Side-chain substitutions in a minibinder against a Bacteroidota DNA alkylation repair enzyme

A tryptophan set in a helix, with an isoleucine beside it and charged side chains nearby, is the most distinctive residue of the site examined here. The target is a DNA alkylation repair enzyme from Bacteroidota, possibly a single domain of it, and the binder is an 87-residue helical miniprotein. All structures and outcomes below are model predictions, and none comes from an experiment.

Target sequence: MNDVHETIKEIKAKFRLYMNGVISQSMRDKGMGYKLNFGIEYPRIKEIAAGYQPDHELAQALWKEDIRECKIMAGLLQPADTFYREIAEIWIEDMRYPELAEYTVMNLFQRLPYASEVVFCWMADEREYFQLCGFLLMARLLMQGMVLNERSEEEFLDQALTAVEGDTSFVQRAAATALQKYGQQSRQNMRKLSKPLIMLSKSARAEAHALAAEIKNAIEYSM

Starting binder sequence: MTEEELEDYIARGISPFETREEAVEELARLRRGRREYYQLVVDAVDAGASREEIERLRAIYQLYYALLHAGDSGPLLRRLFRRVVRR

The binder meets the target mainly through its second and third helices. The second lies along the target's His56, Gln60, Trp63 and Lys64 and reaches its Ile87, Ile90 and Trp91. The third faces the target's Ile90, Glu93, Asp94 and Arg96. Each trial alters the binder and is compared with the best design so far, initially the starting sequence.

Trial 1 puts asparagine in place of Gln39 and tryptophan in place of Tyr65, and predicted affinity falls sharply. Gln39, on the second helix, hydrogen-bonds to the target's Lys64. Tyr65, on the third, rests on the target's Asp94 and hydrogen-bonds to its backbone. The variant has no reliable modelled position on the target, so its contacts are unknown, and this trial alone cannot separate the shorter amide from the larger ring.

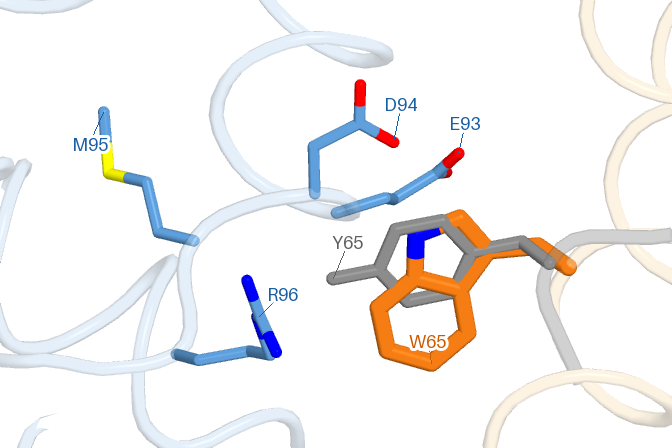
Tryptophan in place of Tyr65 near the target's Glu93, Asp94 and Arg96, with the old side chain gray, the new one orange and target residues blue. These views use one predicted model apiece and draw its polar contacts as dashes; the text counts only contacts that most of the models share.

In trial 2, glutamine in place of Tyr38 is predicted to diminish binding. This second-helix tyrosine hydrogen-bonds to the target's Gln60 and Trp91 while lying against Trp63, Lys64, Ile90 and Trp91. Glutamine can form hydrogen bonds but lacks a broad aromatic face, which may be why no dependable complex emerges.

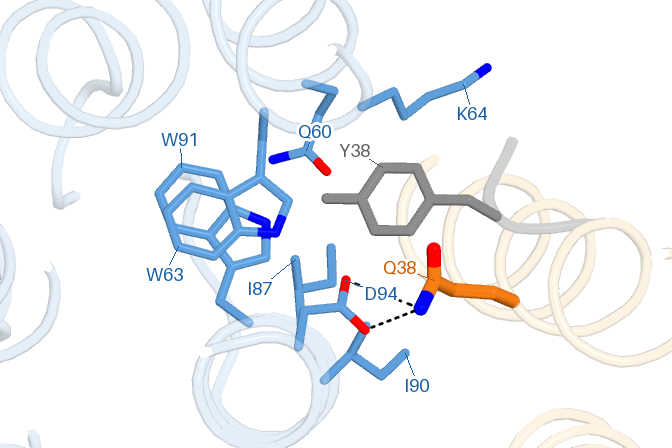
Glutamine in place of Tyr38, with the target's Gln60, Trp63, Lys64, Ile90 and Trp91.

With lysine in place of Tyr61, trial 3 brings a large fall in predicted affinity. From the third helix, the tyrosine covers the target's Ile90 and Asp94 and hydrogen-bonds to the aspartate. Lysine could in principle pair with that acid, but a flexible chain is probably a poor cover for the isoleucine. The variant's placement is uncertain.

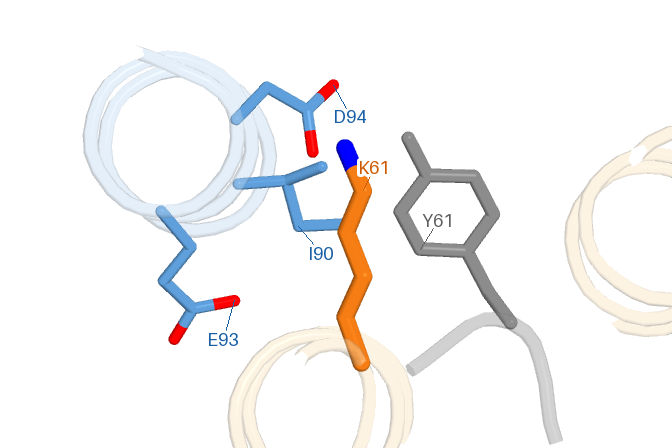
Lysine in place of Tyr61, overlaid on the earlier pose, near the target's Ile90, Glu93 and Asp94.

Trial 4 introduces proline in place of Val41 and is predicted to diminish binding greatly. The valine makes a nonpolar contact with the target's Ile90, and the variant yields no trustworthy arrangement. Proline cannot donate a backbone hydrogen bond, so it may distort the second helix as well as changing that contact.

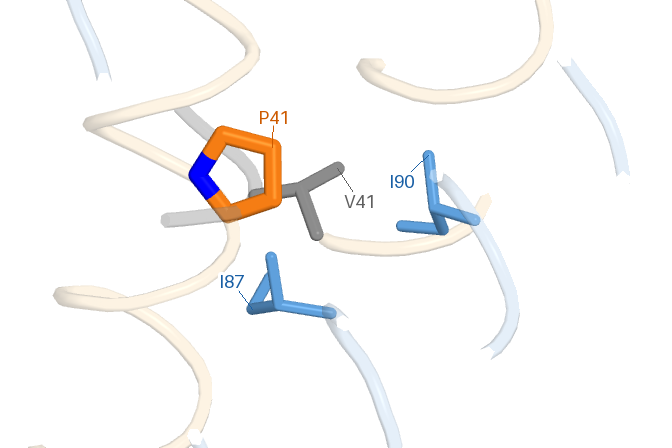
Proline in place of Val41, overlaid on the earlier pose, beside the target's Ile87 and Ile90.

Trial 5 combines tyrosine in place of Glu4 with alanine in place of Val42, and predicted affinity drops steeply. Glu4, on the first helix, only grazes the target's Arg28, whereas Val42, on the second, sits against the target's Gln60. Alanine could leave a gap there, but with a paired change and no well-defined complex the cause stays open.

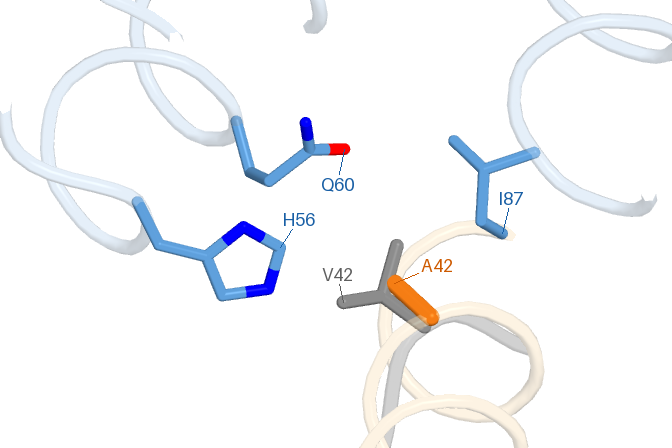
Alanine in place of Val42, overlaid on the earlier pose, near the target's His56, Gln60 and Ile87.

In trial 6, histidine in place of Tyr65 is predicted to boost binding. The new ring still lies against the target's Asp94, although the hydrogen bond to its backbone disappears. That bond is evidently dispensable in the model, but the contacts do not explain the gain. The His65 variant becomes the best design so far.

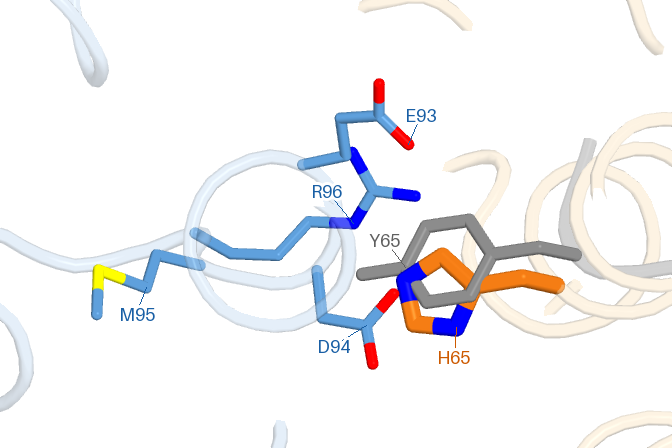
Histidine in place of Tyr65, with the target's Glu93, Asp94, Met95 and Arg96.

Trial 7 sets arginine in place of Gln62, and predicted affinity rises. At this third-helix position, a neutral hydrogen bond to the target's Glu93 gives way to a salt bridge with the same residue. A positive side chain suits this acidic stretch, which is the likely reason. An unfavorable approach of the binder's Arg58 to the target's Arg127 also disappears in this model. Arg62 is carried forward with His65.

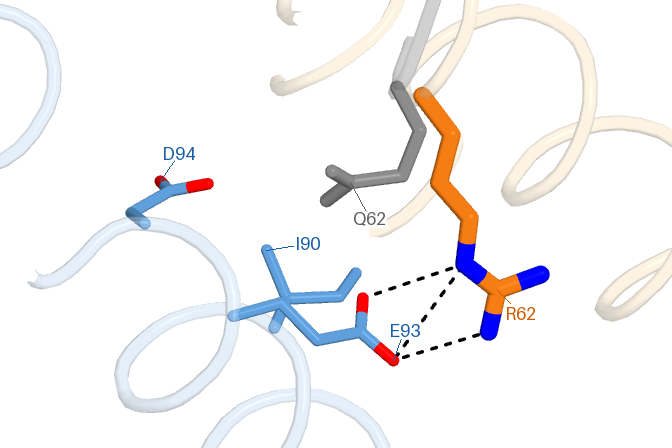
Arginine in place of Gln62, near the target's Ile90, Glu93 and Asp94.

Leucine in place of Gln39 and glutamate in place of Asp46, together in trial 8, are predicted to diminish binding severely. Leucine cannot reproduce the hydrogen bond to the target's Lys64. Asp46, farther along the second helix, touches and hydrogen-bonds to the target's His56, and glutamate keeps the charge while extending it by a carbon. Either change could be responsible, and the model finds no convincing fit.

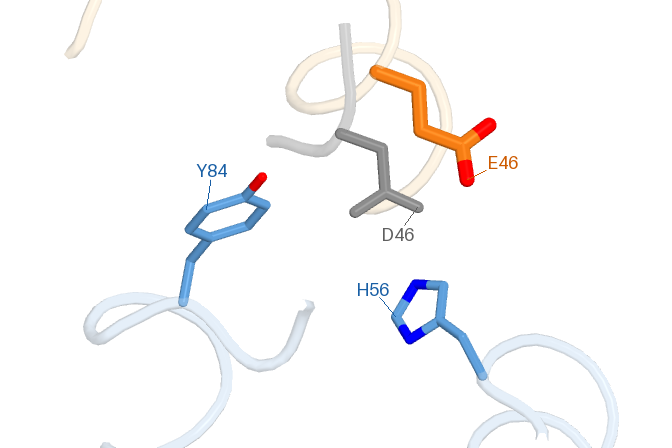
Glutamate in place of Asp46, overlaid on the earlier pose, near the target's His56 and Tyr84.

Trial 9 returns to glutamine in place of Tyr38, now alongside Arg62 and His65, and predicted affinity falls a long way. Here the tyrosine lies against the target's Gln60 in addition to making its earlier contacts. The variant again lacks a reliable placement, suggesting that the changes on the third helix cannot make up for losing this ring.

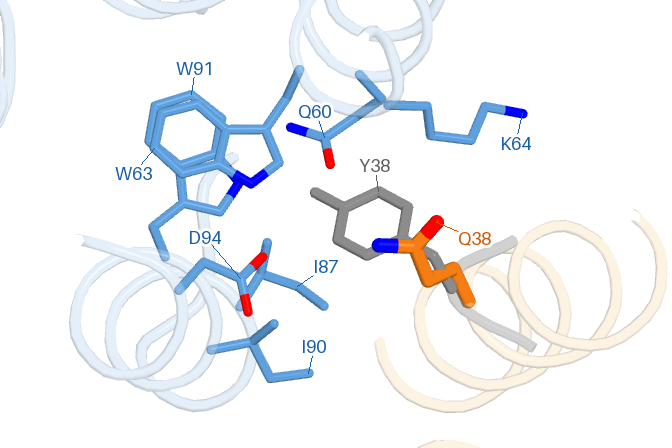
Glutamine in place of Tyr38, overlaid on the earlier pose, among the target's Gln60, Trp63, Ile90 and Trp91.

In trial 10, asparagine in place of Gln39 is tested alone and is predicted to diminish binding greatly. The hydrogen bond to the target's Lys64 survives, but other contacts shift. The binder's Tyr38 no longer lies against the target's Trp91, its Arg31 leaves the target's Lys35, and its Ile54 meets the target's Glu86. The shorter amide may keep its bond only by shifting the binder. This substitution could also account for trial 1, although the background differs.

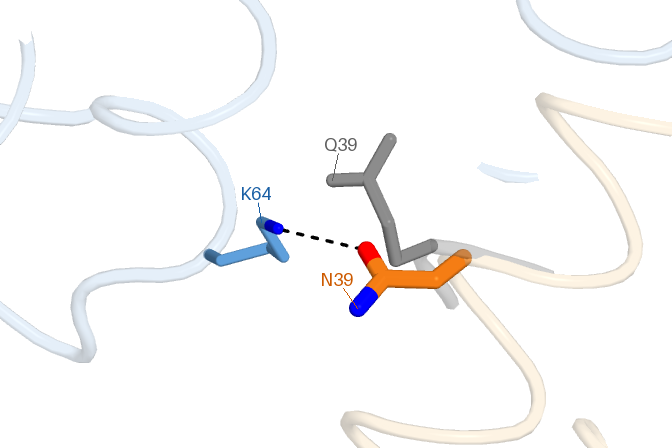
Asparagine in place of Gln39, beside the target's Lys64.

Predicted affinity falls heavily in trial 11, which has arginine in place of Val42. The valine's compact contact with the target's Gln60 lies near the nonpolar Ile87 and Trp63. A long, charged side chain is probably hard to accommodate there, though no credible complex is available to show it.

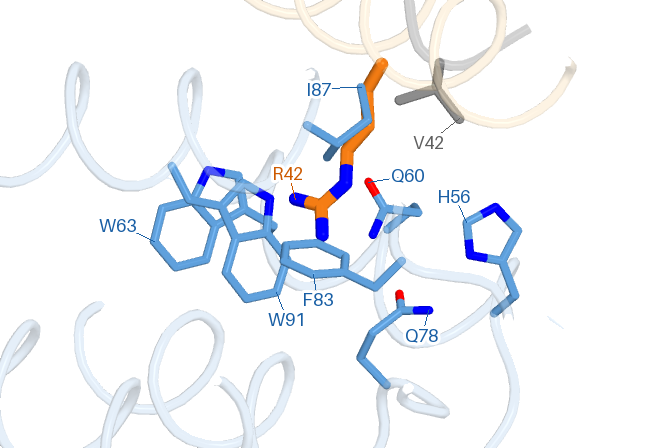
Arginine in place of Val42, overlaid on the earlier pose, near the target's His56, Gln60, Trp63 and Ile87.

Trial 12 uses arginine in place of Tyr38 and is predicted to diminish binding strongly. Arginine has length and a flat tip, but it would bring positive charge among the target's tryptophans, Ile90 and Lys64. The resulting pose is unreliable. As with glutamine, loss of the aromatic ring is a plausible cause.

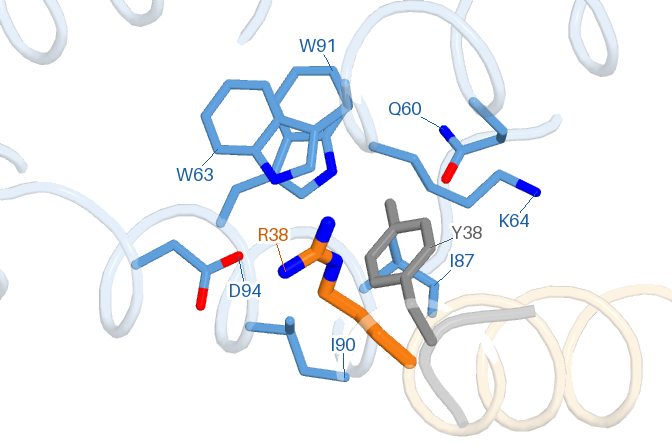
Arginine in place of Tyr38, overlaid on the earlier pose, with the target's Trp63, Lys64, Ile90 and Trp91.

With arginine in place of Asp46 in trial 13, predicted affinity drops sharply. A short hydrogen-bond acceptor against the target's His56 becomes a long donor of opposite charge, and the binder's position becomes uncertain. The histidine may need a short acceptor, a reading that also fits the paired trial with glutamate.

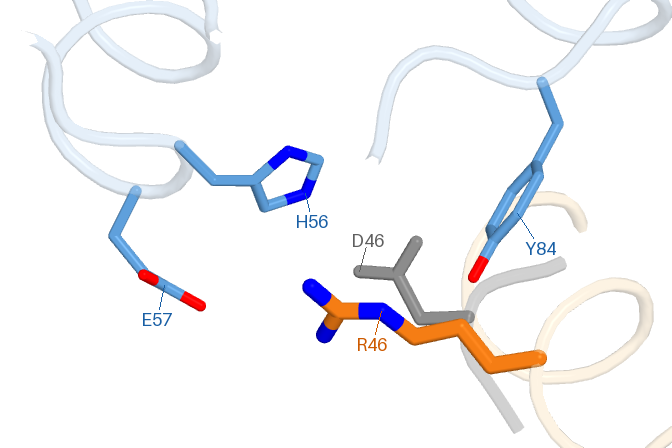
Arginine in place of Asp46, near the target's His56, Glu57 and Tyr84.

Trial 14, tryptophan in place of Val45, is predicted to diminish binding by a wide margin. This second-helix valine nestles against the target's Tyr84, Glu86 and Ile87. The much larger indole probably overfills that space, although the model gives no firm arrangement in which to check for crowding.

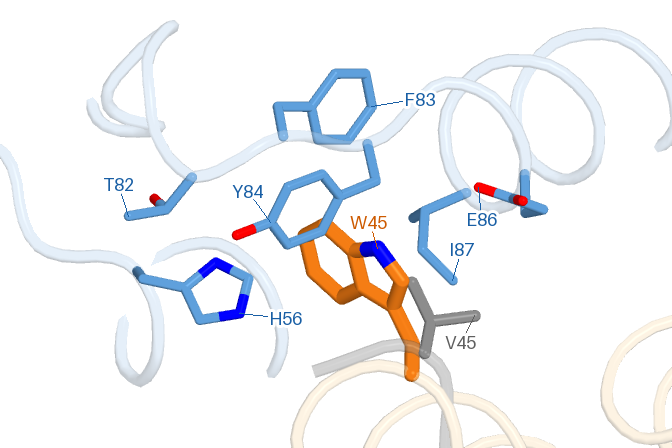
Tryptophan in place of Val45, overlaid on the earlier pose, near the target's Tyr84, Glu86 and Ile87.

Aspartate in place of Tyr38 produces a large fall in predicted affinity in trial 15, again without a dependable complex. Aspartate is likely too short to span the surface the tyrosine covers, and its charge would be costly to bury by the target's Ile90 and Trp91. Neutral, positive and negative replacements have thus all fared worse than the ring.

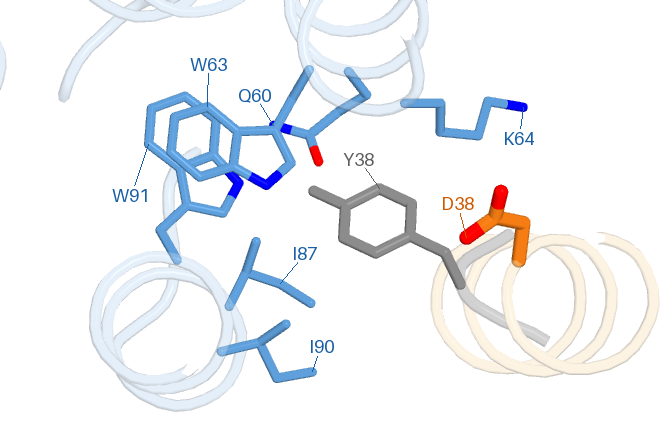
Aspartate in place of Tyr38, overlaid on the earlier pose, with the target's Gln60, Trp63, Ile90 and Trp91.

Trial 16 pairs lysine in place of Arg35 with leucine in place of Val42, and predicted affinity is essentially unchanged. Arg35, on the second helix, forms a salt bridge with the target's Glu65 in the starting design but by now only leans on the target's Lys64. Lysine keeps that contact and restores the bridge, while leucine reaches the target's Ile87 as well as Gln60. The added contacts bring no net benefit, and neither substitution is kept.

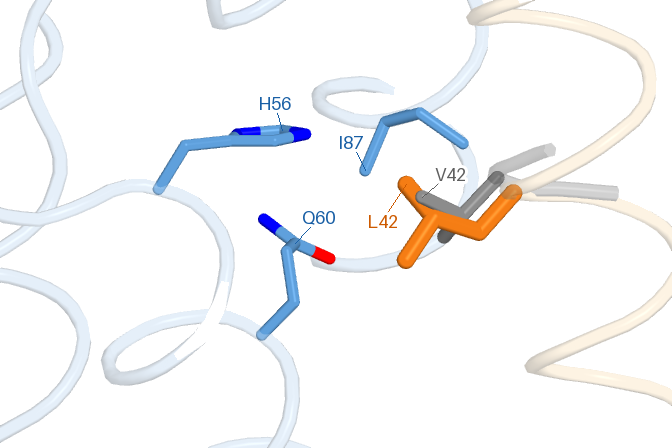
Leucine in place of Val42, with the target's His56, Gln60 and Ile87.

In trial 17, arginine in place of Tyr61 is predicted to diminish binding markedly. The tyrosine's contacts with the target's Ile90 and Asp94 give way to an unresolved interface, as they do with lysine. Positive charge helps at neighboring position 62, but position 61 appears to need a ring over the isoleucine.

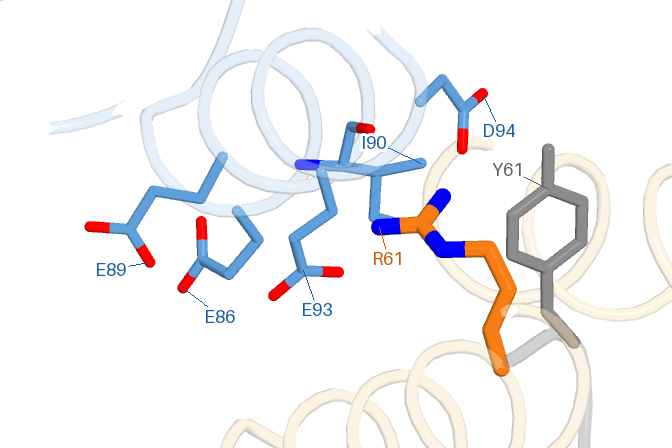
Arginine in place of Tyr61, overlaid on the earlier pose, near the target's Ile90, Glu93 and Asp94.

Trial 18 brings methionine in place of Arg35 and tryptophan in place of His65, and predicted affinity rises. Methionine keeps the contact with the target's Lys64 without setting a positive charge beside it. Tryptophan stays against the target's Asp94, adds a hydrogen bond to it and extends to the target's Arg96. The binder's Arg34 also regains its hydrogen bond to the backbone of Lys64. Both substitutions are kept, though neither can be credited separately. The result points further toward Asn39 as the liability in trial 1, which also contains Trp65.

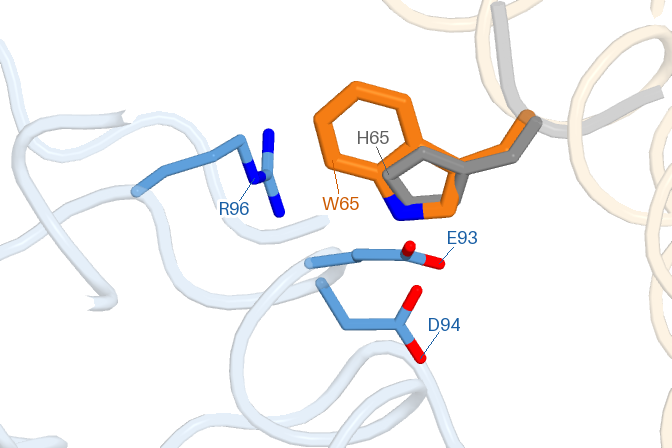
Tryptophan in place of His65, with the target's Glu93, Asp94 and Arg96.

The best design overall is that of trial 18, which differs from the start by Met35, Arg62 and Trp65. Its predicted affinity is far higher than that of the starting design, and its interface is modelled with confidence.

Final binder sequence: MTEEELEDYIARGISPFETREEAVEELARLRRGRMEYYQLVVDAVDAGASREEIERLRAIYRLYWALLHAGDSGPLLRRLFRRVVRR

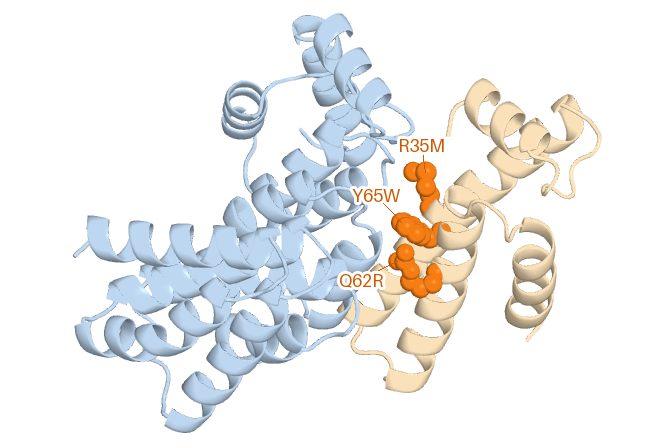
The whole final complex, with the target pale blue, the binder pale orange and the side chains that differ from the start as orange spheres.

For this target, the predictions favor an interface built on the binder's Tyr38 and Tyr61, each combining a ring with hydrogen bonding. Tyr38 engages the target's Gln60, Trp63, Lys64, Ile90 and Trp91, and Tyr61 its Ile90 and Asp94. Along the second helix they favor glutamine at 39 for the target's Lys64, aspartate at 46 for its His56, and modest nonpolar side chains at 41, 42 and 45. Leucine at 42 appears tolerated, at least together with Lys35.

Toward the target's acidic Glu93 and Asp94, they favor arginine at binder position 62, which forms salt bridges with both in the final model. At 65, histidine is preferred to tyrosine, and tryptophan does better still when combined with methionine at 35. The substitutions to avoid are nonaromatic polar or charged side chains for either central tyrosine, a shorter amide at 39, proline at 41, arginine at 42 or 46, and a bulky ring at 45.